A binder for this site on methylated-DNA--[protein]-cysteine S-methyltransferase has to cover an oily patch of leucine, alanine, phenylalanine and proline while accommodating the polar and positively charged groups around it. Here a helical minibinder was edited against that surface, and each variant was compared with the current lead, the best design so far. All structures and binding outcomes were computed, not measured.

Target sequence: MPKPTPSLNKLRQSAPICLSNFALTVLAKTALIPAGRVTTYGELAAAAGRAGAARAVGNILHKNPFAPAVPCHRVVGAGGRVGGFATGARRKRLLLRREGVHCRADWVDLDRYGYRFNALTR

Starting binder: MLSKKQKLQILEALFKLLEKSTEPKSWIEVLEFISKYLVEDEEQKENFKEVIKAFKNIDSEELKEDLRILVKRMIKQAIDELKEEIEEEEENQ

Predicted starting complex, target first:
Amino acid sequence: MPKPTPSLNKLRQSAPICLSNFALTVLAKTALIPAGRVTTYGELAAAAGRAGAARAVGNILHKNPFAPAVPCHRVVGAGGRVGGFATGARRKRLLLRREGVHCRADWVDLDRYGYRFNALTR
Amino acid sequence: MLSKKQKLQILEALFKLLEKSTEPKSWIEVLEFISKYLVEDEEQKENFKEVIKAFKNIDSEELKEDLRILVKRMIKQAIDELKEEIEEEEENQ
Repeated sequence: MPKPTPSLNKLRQSAPICLSNFALTVLAKTALIPAGRVTTYGELAAAAGRAGAARAVGNILHKNPFAPAVPCHRVVGAGGRVGGFATGARRKRLLLRREGVHCRADWVDLDRYGYRFNALTR
Repeated sequence: MLSKKQKLQILEALFKLLEKSTEPKSWIEVLEFISKYLVEDEEQKENFKEVIKAFKNIDSEELKEDLRILVKRMIKQAIDELKEEIEEEEENQ
């Protein structure tokens, strides 16, 4: 595996994230997803208080200033689709595989690997 | 220029300071130090500015605690990555 670079080789061109209350809630919920588990953008949006805001969640995770420590790779599309709003599916599958999540082509089995947020954890 | 081992020592000391305090002033000072002396990438420096801005502007103590947890995860990840890089360099000698 190539070693992680110290971030000197690739510059991001997008504007920095606005860390609104919703963005922080999304990032905090994402941080709760343990290695070996996944959730969907829609479930994360609902857990963060805005059901139906899956696209906004994807935009927040794309600009995640806490990457890789806040694990946006553990958030997948509807039905377990690995592609979607985040970085390329190949890297996401590799990271998930290292954590013990098996991908069949571009799909993760949500019955096996799905993570459900507890209403009591905020 | 700081070596990887020097950066690691500094980050570990700063992480211990953050574990001891929830005061926004202490957190802002640590983040400003990291951004100025330990981060070379300009986009990452901008991300730190946005994090510092969030500490100043959030009214909710729950969200402040969430932000502290996120920042500690980021610093811990950087520490772990430096340790791995140092170990790999020593194994390849």

## Variant 1: positions 63 and 89

The edits were L to Y at position 63 and E to Y at position 89, both in helix 4. L63 had rested against the target's N21, while E89 had no lasting contact. The variant seemed, in prediction, to bind about as strongly as the current lead, which was kept. Y63 still met N21 and Y89 stayed free, so the rings apparently added little.

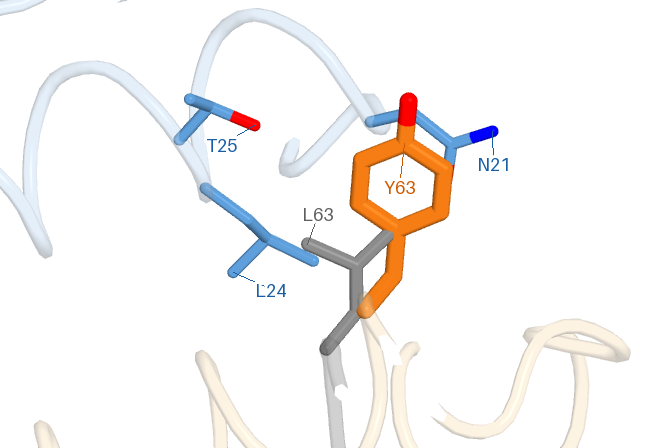
L to Y at position 63 near target N21, L24 and T25, with the old side chain gray, the new orange and the target blue. In every panel, a dashed line is a polar contact in that particular model; the discussion ignores those that don't recur across predictions.

## Variant 2: positions 44 and 66

Q to A at position 44, in helix 3, accompanied D to Y at position 66, in helix 4. Only D66 had steadily touched the target, at A28. Modelling suggested poorer binding, and no reliable placement emerged. Tyrosine may have been too bulky there, though neither edit was tested alone.

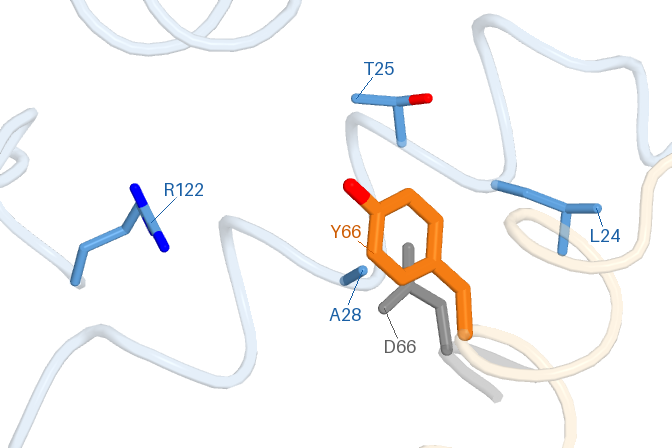
D to Y at position 66 near target L24, T25 and A28.

## Variant 3: positions 63, 67 and 88

Helix 4 received L to F at position 63, L to D at position 67 and E to D at position 88. L63 had met the target's N21, L67 had grazed its L24 and F66, and E88 was free. These edits produced weaker predicted binding and an uncertain pose. Since a ring had been tolerated at 63, the likelier culprit was D67, a charge beside nonpolar residues.

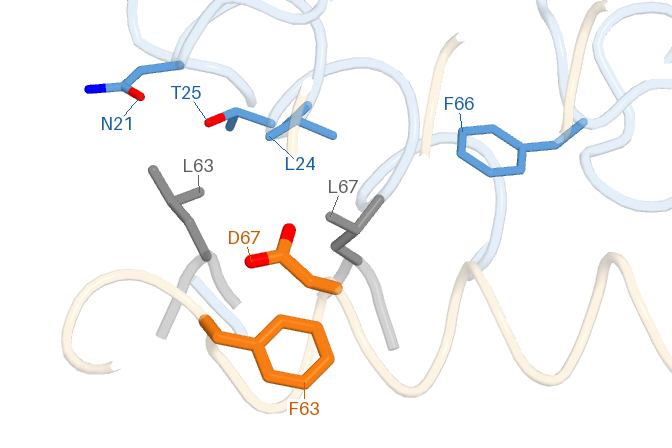
L to F at position 63 and L to D at position 67, overlaid on the earlier pose near target N21, L24 and F66.

## Variant 4: positions 49 and 74

K to Q at position 49 changed a helix 3 residue with no stable contact. M to L at position 74 changed a helix 4 residue lying against the target's F66. The computed call was worse, with no dependable pose. Branched leucine may have lacked methionine's reach and flexibility, although the other edit could have contributed.

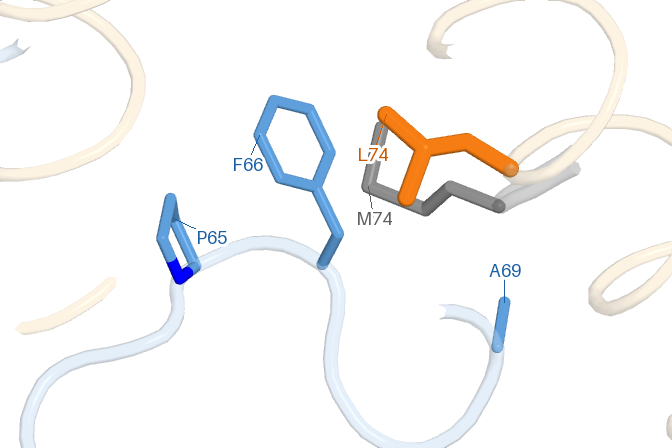
M to L at position 74, overlaid on the earlier pose near target P65, F66 and A69.

## Variant 5: positions 41 and 70

D to E at position 41, in a loop, came with L to E at position 70, in helix 4. D41 had no steady partner, whereas L70 sat against the target's L27 and F66. The takeaway was that predicted binding deteriorated, and the binder could not be placed with confidence. Burying a carboxylate among hydrocarbons strips away its water without compensation, making E70 the likelier cause.

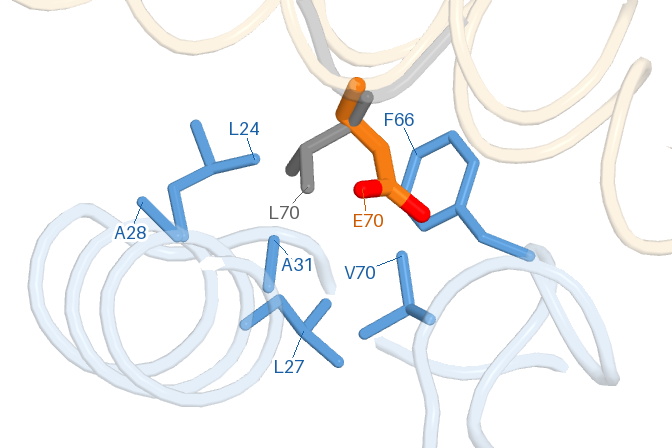
L to E at position 70, overlaid on the earlier pose near target L27, A28 and F66.

## Variant 6: position 50

E to D at position 50 shortened a helix 3 side chain that had brushed the target's P16, I17 and L19. Predicted binding went down, and the pose became doubtful. Such faint contacts did not explain the loss, but aspartate's poor helix-forming tendency might.

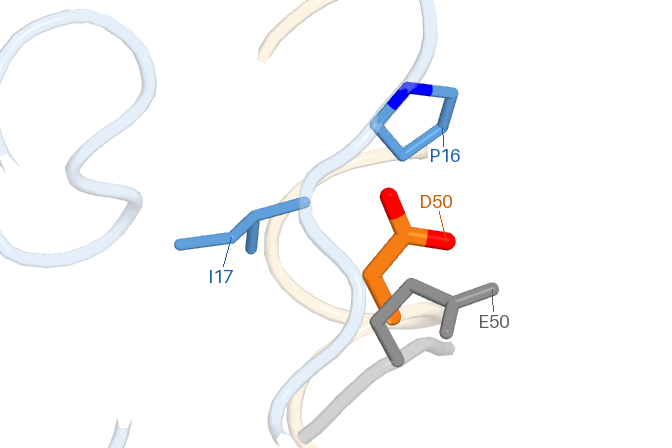
E to D at position 50, overlaid on the earlier pose near target P16 and I17.

## Variant 7: positions 43 and 70

E to K at position 43, in helix 3, was paired with L to E at position 70. E43 had lain against the target's R12 and hydrogen-bonded to its backbone, while L70 touched its L27 and F66. The modelled variant seemed to bind less strongly than the current lead, without a trustworthy pose. Buried charge at 70 was again suspect, and K43 may also have repelled R12.

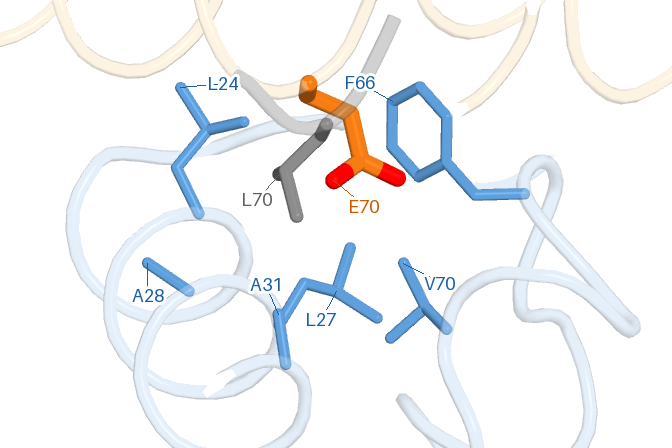
L to E at position 70, overlaid on the earlier pose near target L24, L27 and F66.

## Variant 8: positions 57, 70 and 77

The edits were N to T at position 57, L to I at position 70 and Q to Y at position 77. N57, in helix 3, had no regular contact. In helix 4, L70 met the target's L27 and F66, and Q77 its P68 and A69. Modelling suggested far better binding, and this variant became the current lead.

I70 and Y77 kept the old partners and added the target's A28 and L11, respectively, while T57 stayed free. The pose shifted: binder I58 left target L24, but the loop carrying binder V39 and E40 reached target L8 and P6, with a backbone hydrogen bond to N9. Broader nonpolar coverage probably helped, though no single edit could be credited.

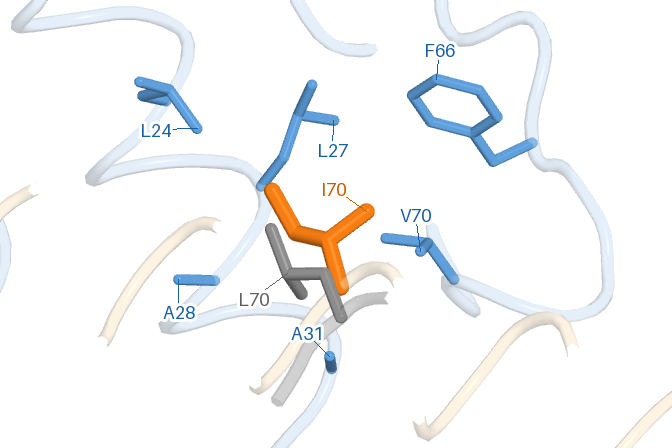
L to I at position 70 near target L27, A28 and F66.

## Variant 9: positions 74 and 82

Helix 4 received M to Y at position 74 and L to F at position 82. M74 had touched the target's F66, and L82 had made a backbone hydrogen bond with its S7. The pair produced far weaker predicted binding. Y74 still met F66 and binder I70 gained target L24, but the pose moved, F82 had no steady contact, and the V39 and E40 loop contacts vanished. Either ring may have forced the binder out of position.

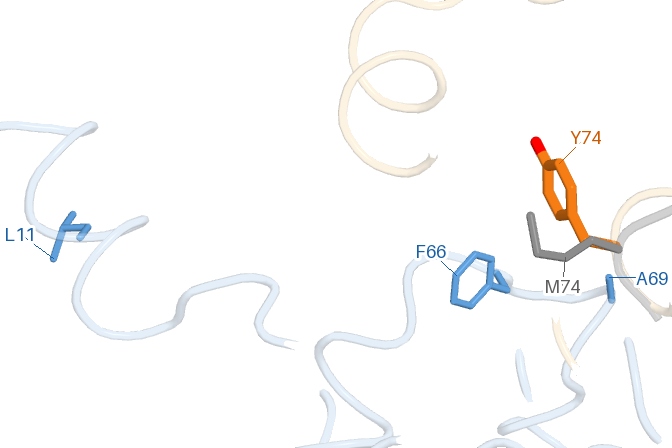
M to Y at position 74 near target L11, F66 and A69.

## Variant 10: positions 7 and 77

K to E at position 7, in helix 1, accompanied Y to R at position 77. K7 had touched the target's P6, and Y77 had covered its L11, P68 and A69. The computed call was far worse, with no credible placement. Arginine probably suited that nonpolar surface poorly, though the charge reversal at 7 may have mattered too.

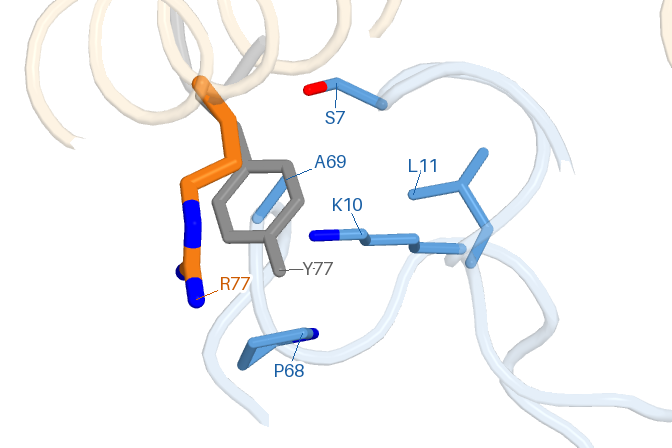
Y to R at position 77 near target L11, P68 and A69.

## Variant 11: position 54

A to L at position 54 enlarged a helix 3 residue with no steady contact in the current lead. The takeaway was a decline in predicted binding. L54 only skimmed the target's L19 and L24. The pose shifted, and binder N47 gained a hydrogen bond to the backbone of target P65, but the V39 and E40 contacts were lost. The extra bulk seemingly displaced more than it added.

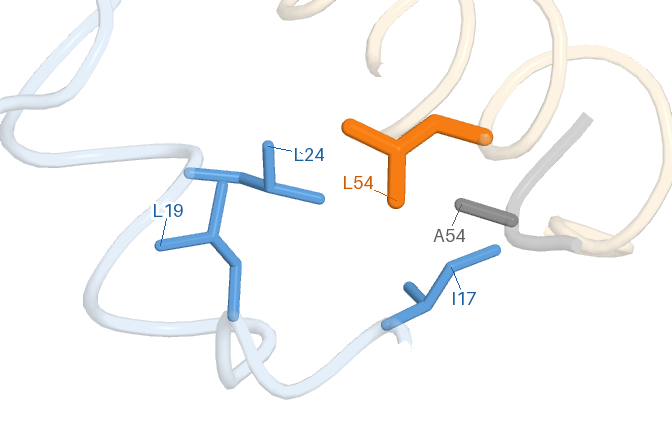
A to L at position 54 near target I17, L19 and L24.

## Variant 12: position 73

R to A at position 73 trimmed a helix 4 side chain. R73 had touched the target's A31 and hydrogen-bonded to the backbone of its A69, but also lay near the target's R74. Predicted binding went up, and the variant became the current lead. A73 only grazed A31 and A69, while binder D66 gained contact with target T25. Relief from repulsion between the arginines plausibly outweighed the lost hydrogen bond.

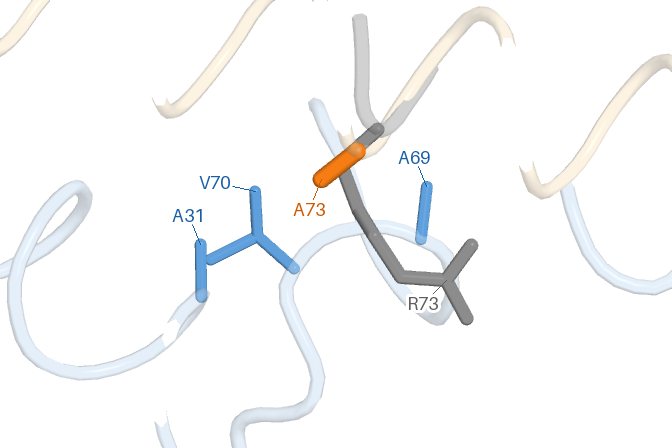
R to A at position 73 near target A31, A69 and V70.

## Variant 13: positions 43 and 44

Helix 3 received E to Q at position 43 and Q to E at position 44. E43 had lightly touched the target's R12 and Q13, and Q44 its N9. The modelled variant seemed to bind about as strongly as the current lead, which stayed. The pose shifted and neither new residue held a contact, suggesting that those light touches had contributed little.

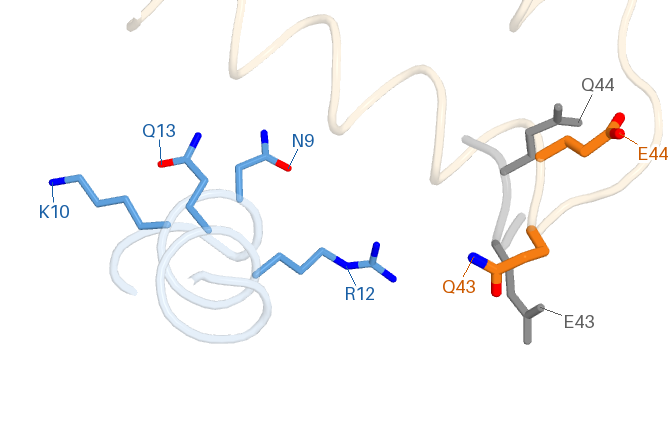
E to Q at position 43 and Q to E at position 44 near target N9, R12 and Q13.

## Variant 14: position 81

E to R at position 81 reversed a helix 4 charge that had just reached the target's S7. Modelling suggested essentially unchanged binding, and the edit was not kept. The pose moved and R81 found no lasting partner, probably remaining in solvent, where either charge is comfortable.

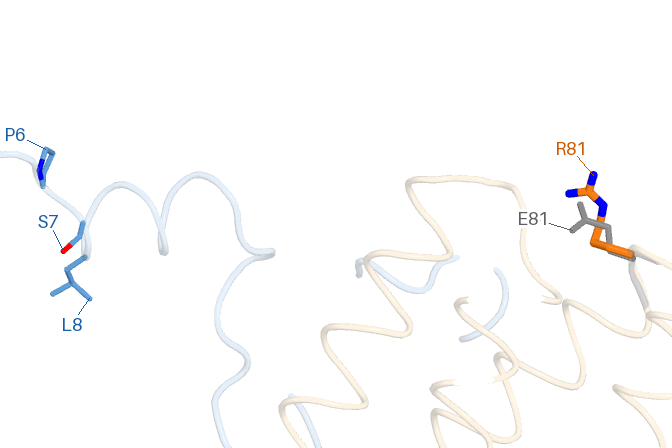
E to R at position 81 near target P6, S7 and L8.

## Variant 15: positions 15 and 51

F to L at position 15 changed a helix 1 residue with no steady target contact. V to I at position 51 changed a helix 3 residue resting on the target's F66. Together they produced tighter predicted binding and a new current lead. L15 stayed off the target and I51 kept F66, while binder M74 gained target L11 and binder E81 settled against target S7. Isoleucine's extra carbon may have improved the fit, or L15 may have adjusted the helices from within.

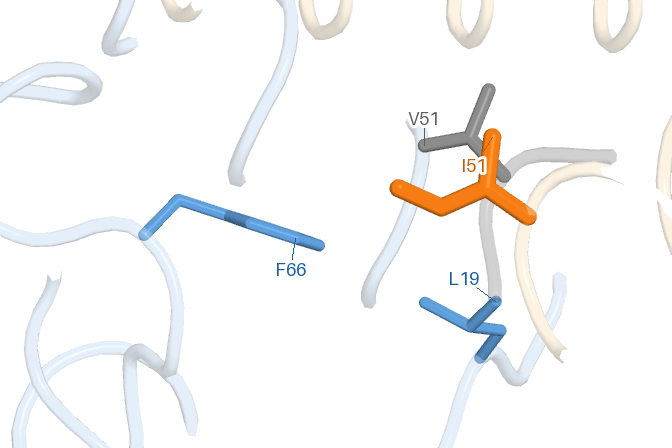
V to I at position 51 near target L19 and F66.

## Variant 16: position 50

E to M at position 50 replaced a helix 3 residue that by then had no stable contact. The computed call was no real difference, so the current lead stayed. In a shifted pose, M50 reached the target's L19, and binder N47 met its F66 and hydrogen-bonded to the backbone of its P65. However, binder V39, D41 and M74 lost target L8, N9 and L11, respectively, so gains and losses apparently cancelled.

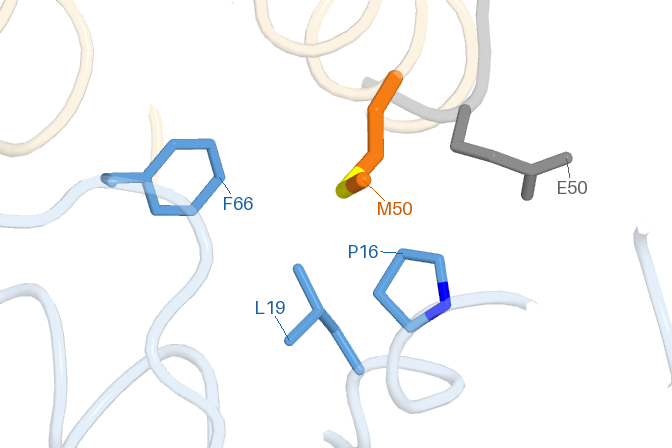
E to M at position 50 near target P16, L19 and F66.

## What the predictions favored

The best design was variant 15, with a confidently modelled interface and far better predicted binding than the start. It carried F to L at position 15, V to I at 51, N to T at 57, L to I at 70, R to A at 73 and Q to Y at 77.

Final binder: MLSKKQKLQILEALLKLLEKSTEPKSWIEVLEFISKYLVEDEEQKENFKEIIKAFKTIDSEELKEDLRIIVKAMIKYAIDELKEEIEEEEENQ

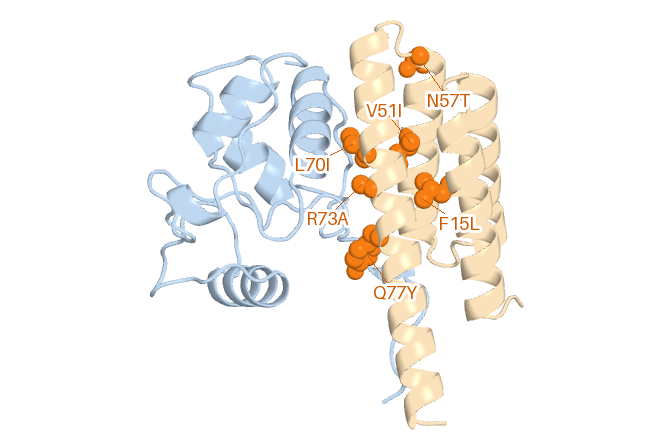
The final complex, with the target pale blue, the binder pale orange and side chains changed from the start as orange spheres.

The predictions favored a nonpolar centre, supplied mostly by helix 4. Binder I51, I70 and flexible M74 gathered around the target's F66, with I70 also covering L27 and A28, and M74 reaching L11. The ring of binder Y77 spanned target L11, P68 and A69, and binder I69 met target A28 and L32.

Polar contacts lined the rim. Binder D66 hydrogen-bonded to target T25, binder Q44 to the backbone of target L11, and the acidic binder E81 and E85 paired with target K10, although E81 had earlier seemed replaceable. Binder V39 and D41 held the target's L8 and N9, and every variant recorded as losing this loop's grip did no better than the lead.

The predictions favored small alanines at binder positions 54 and 73, and argued against aspartate at 50 or a positive charge near the target's R74. Less certainly, because those edits came in groups, they disfavored charges at 67, 70 and 77, rings at 66 and 82, and leucine or tyrosine at 74.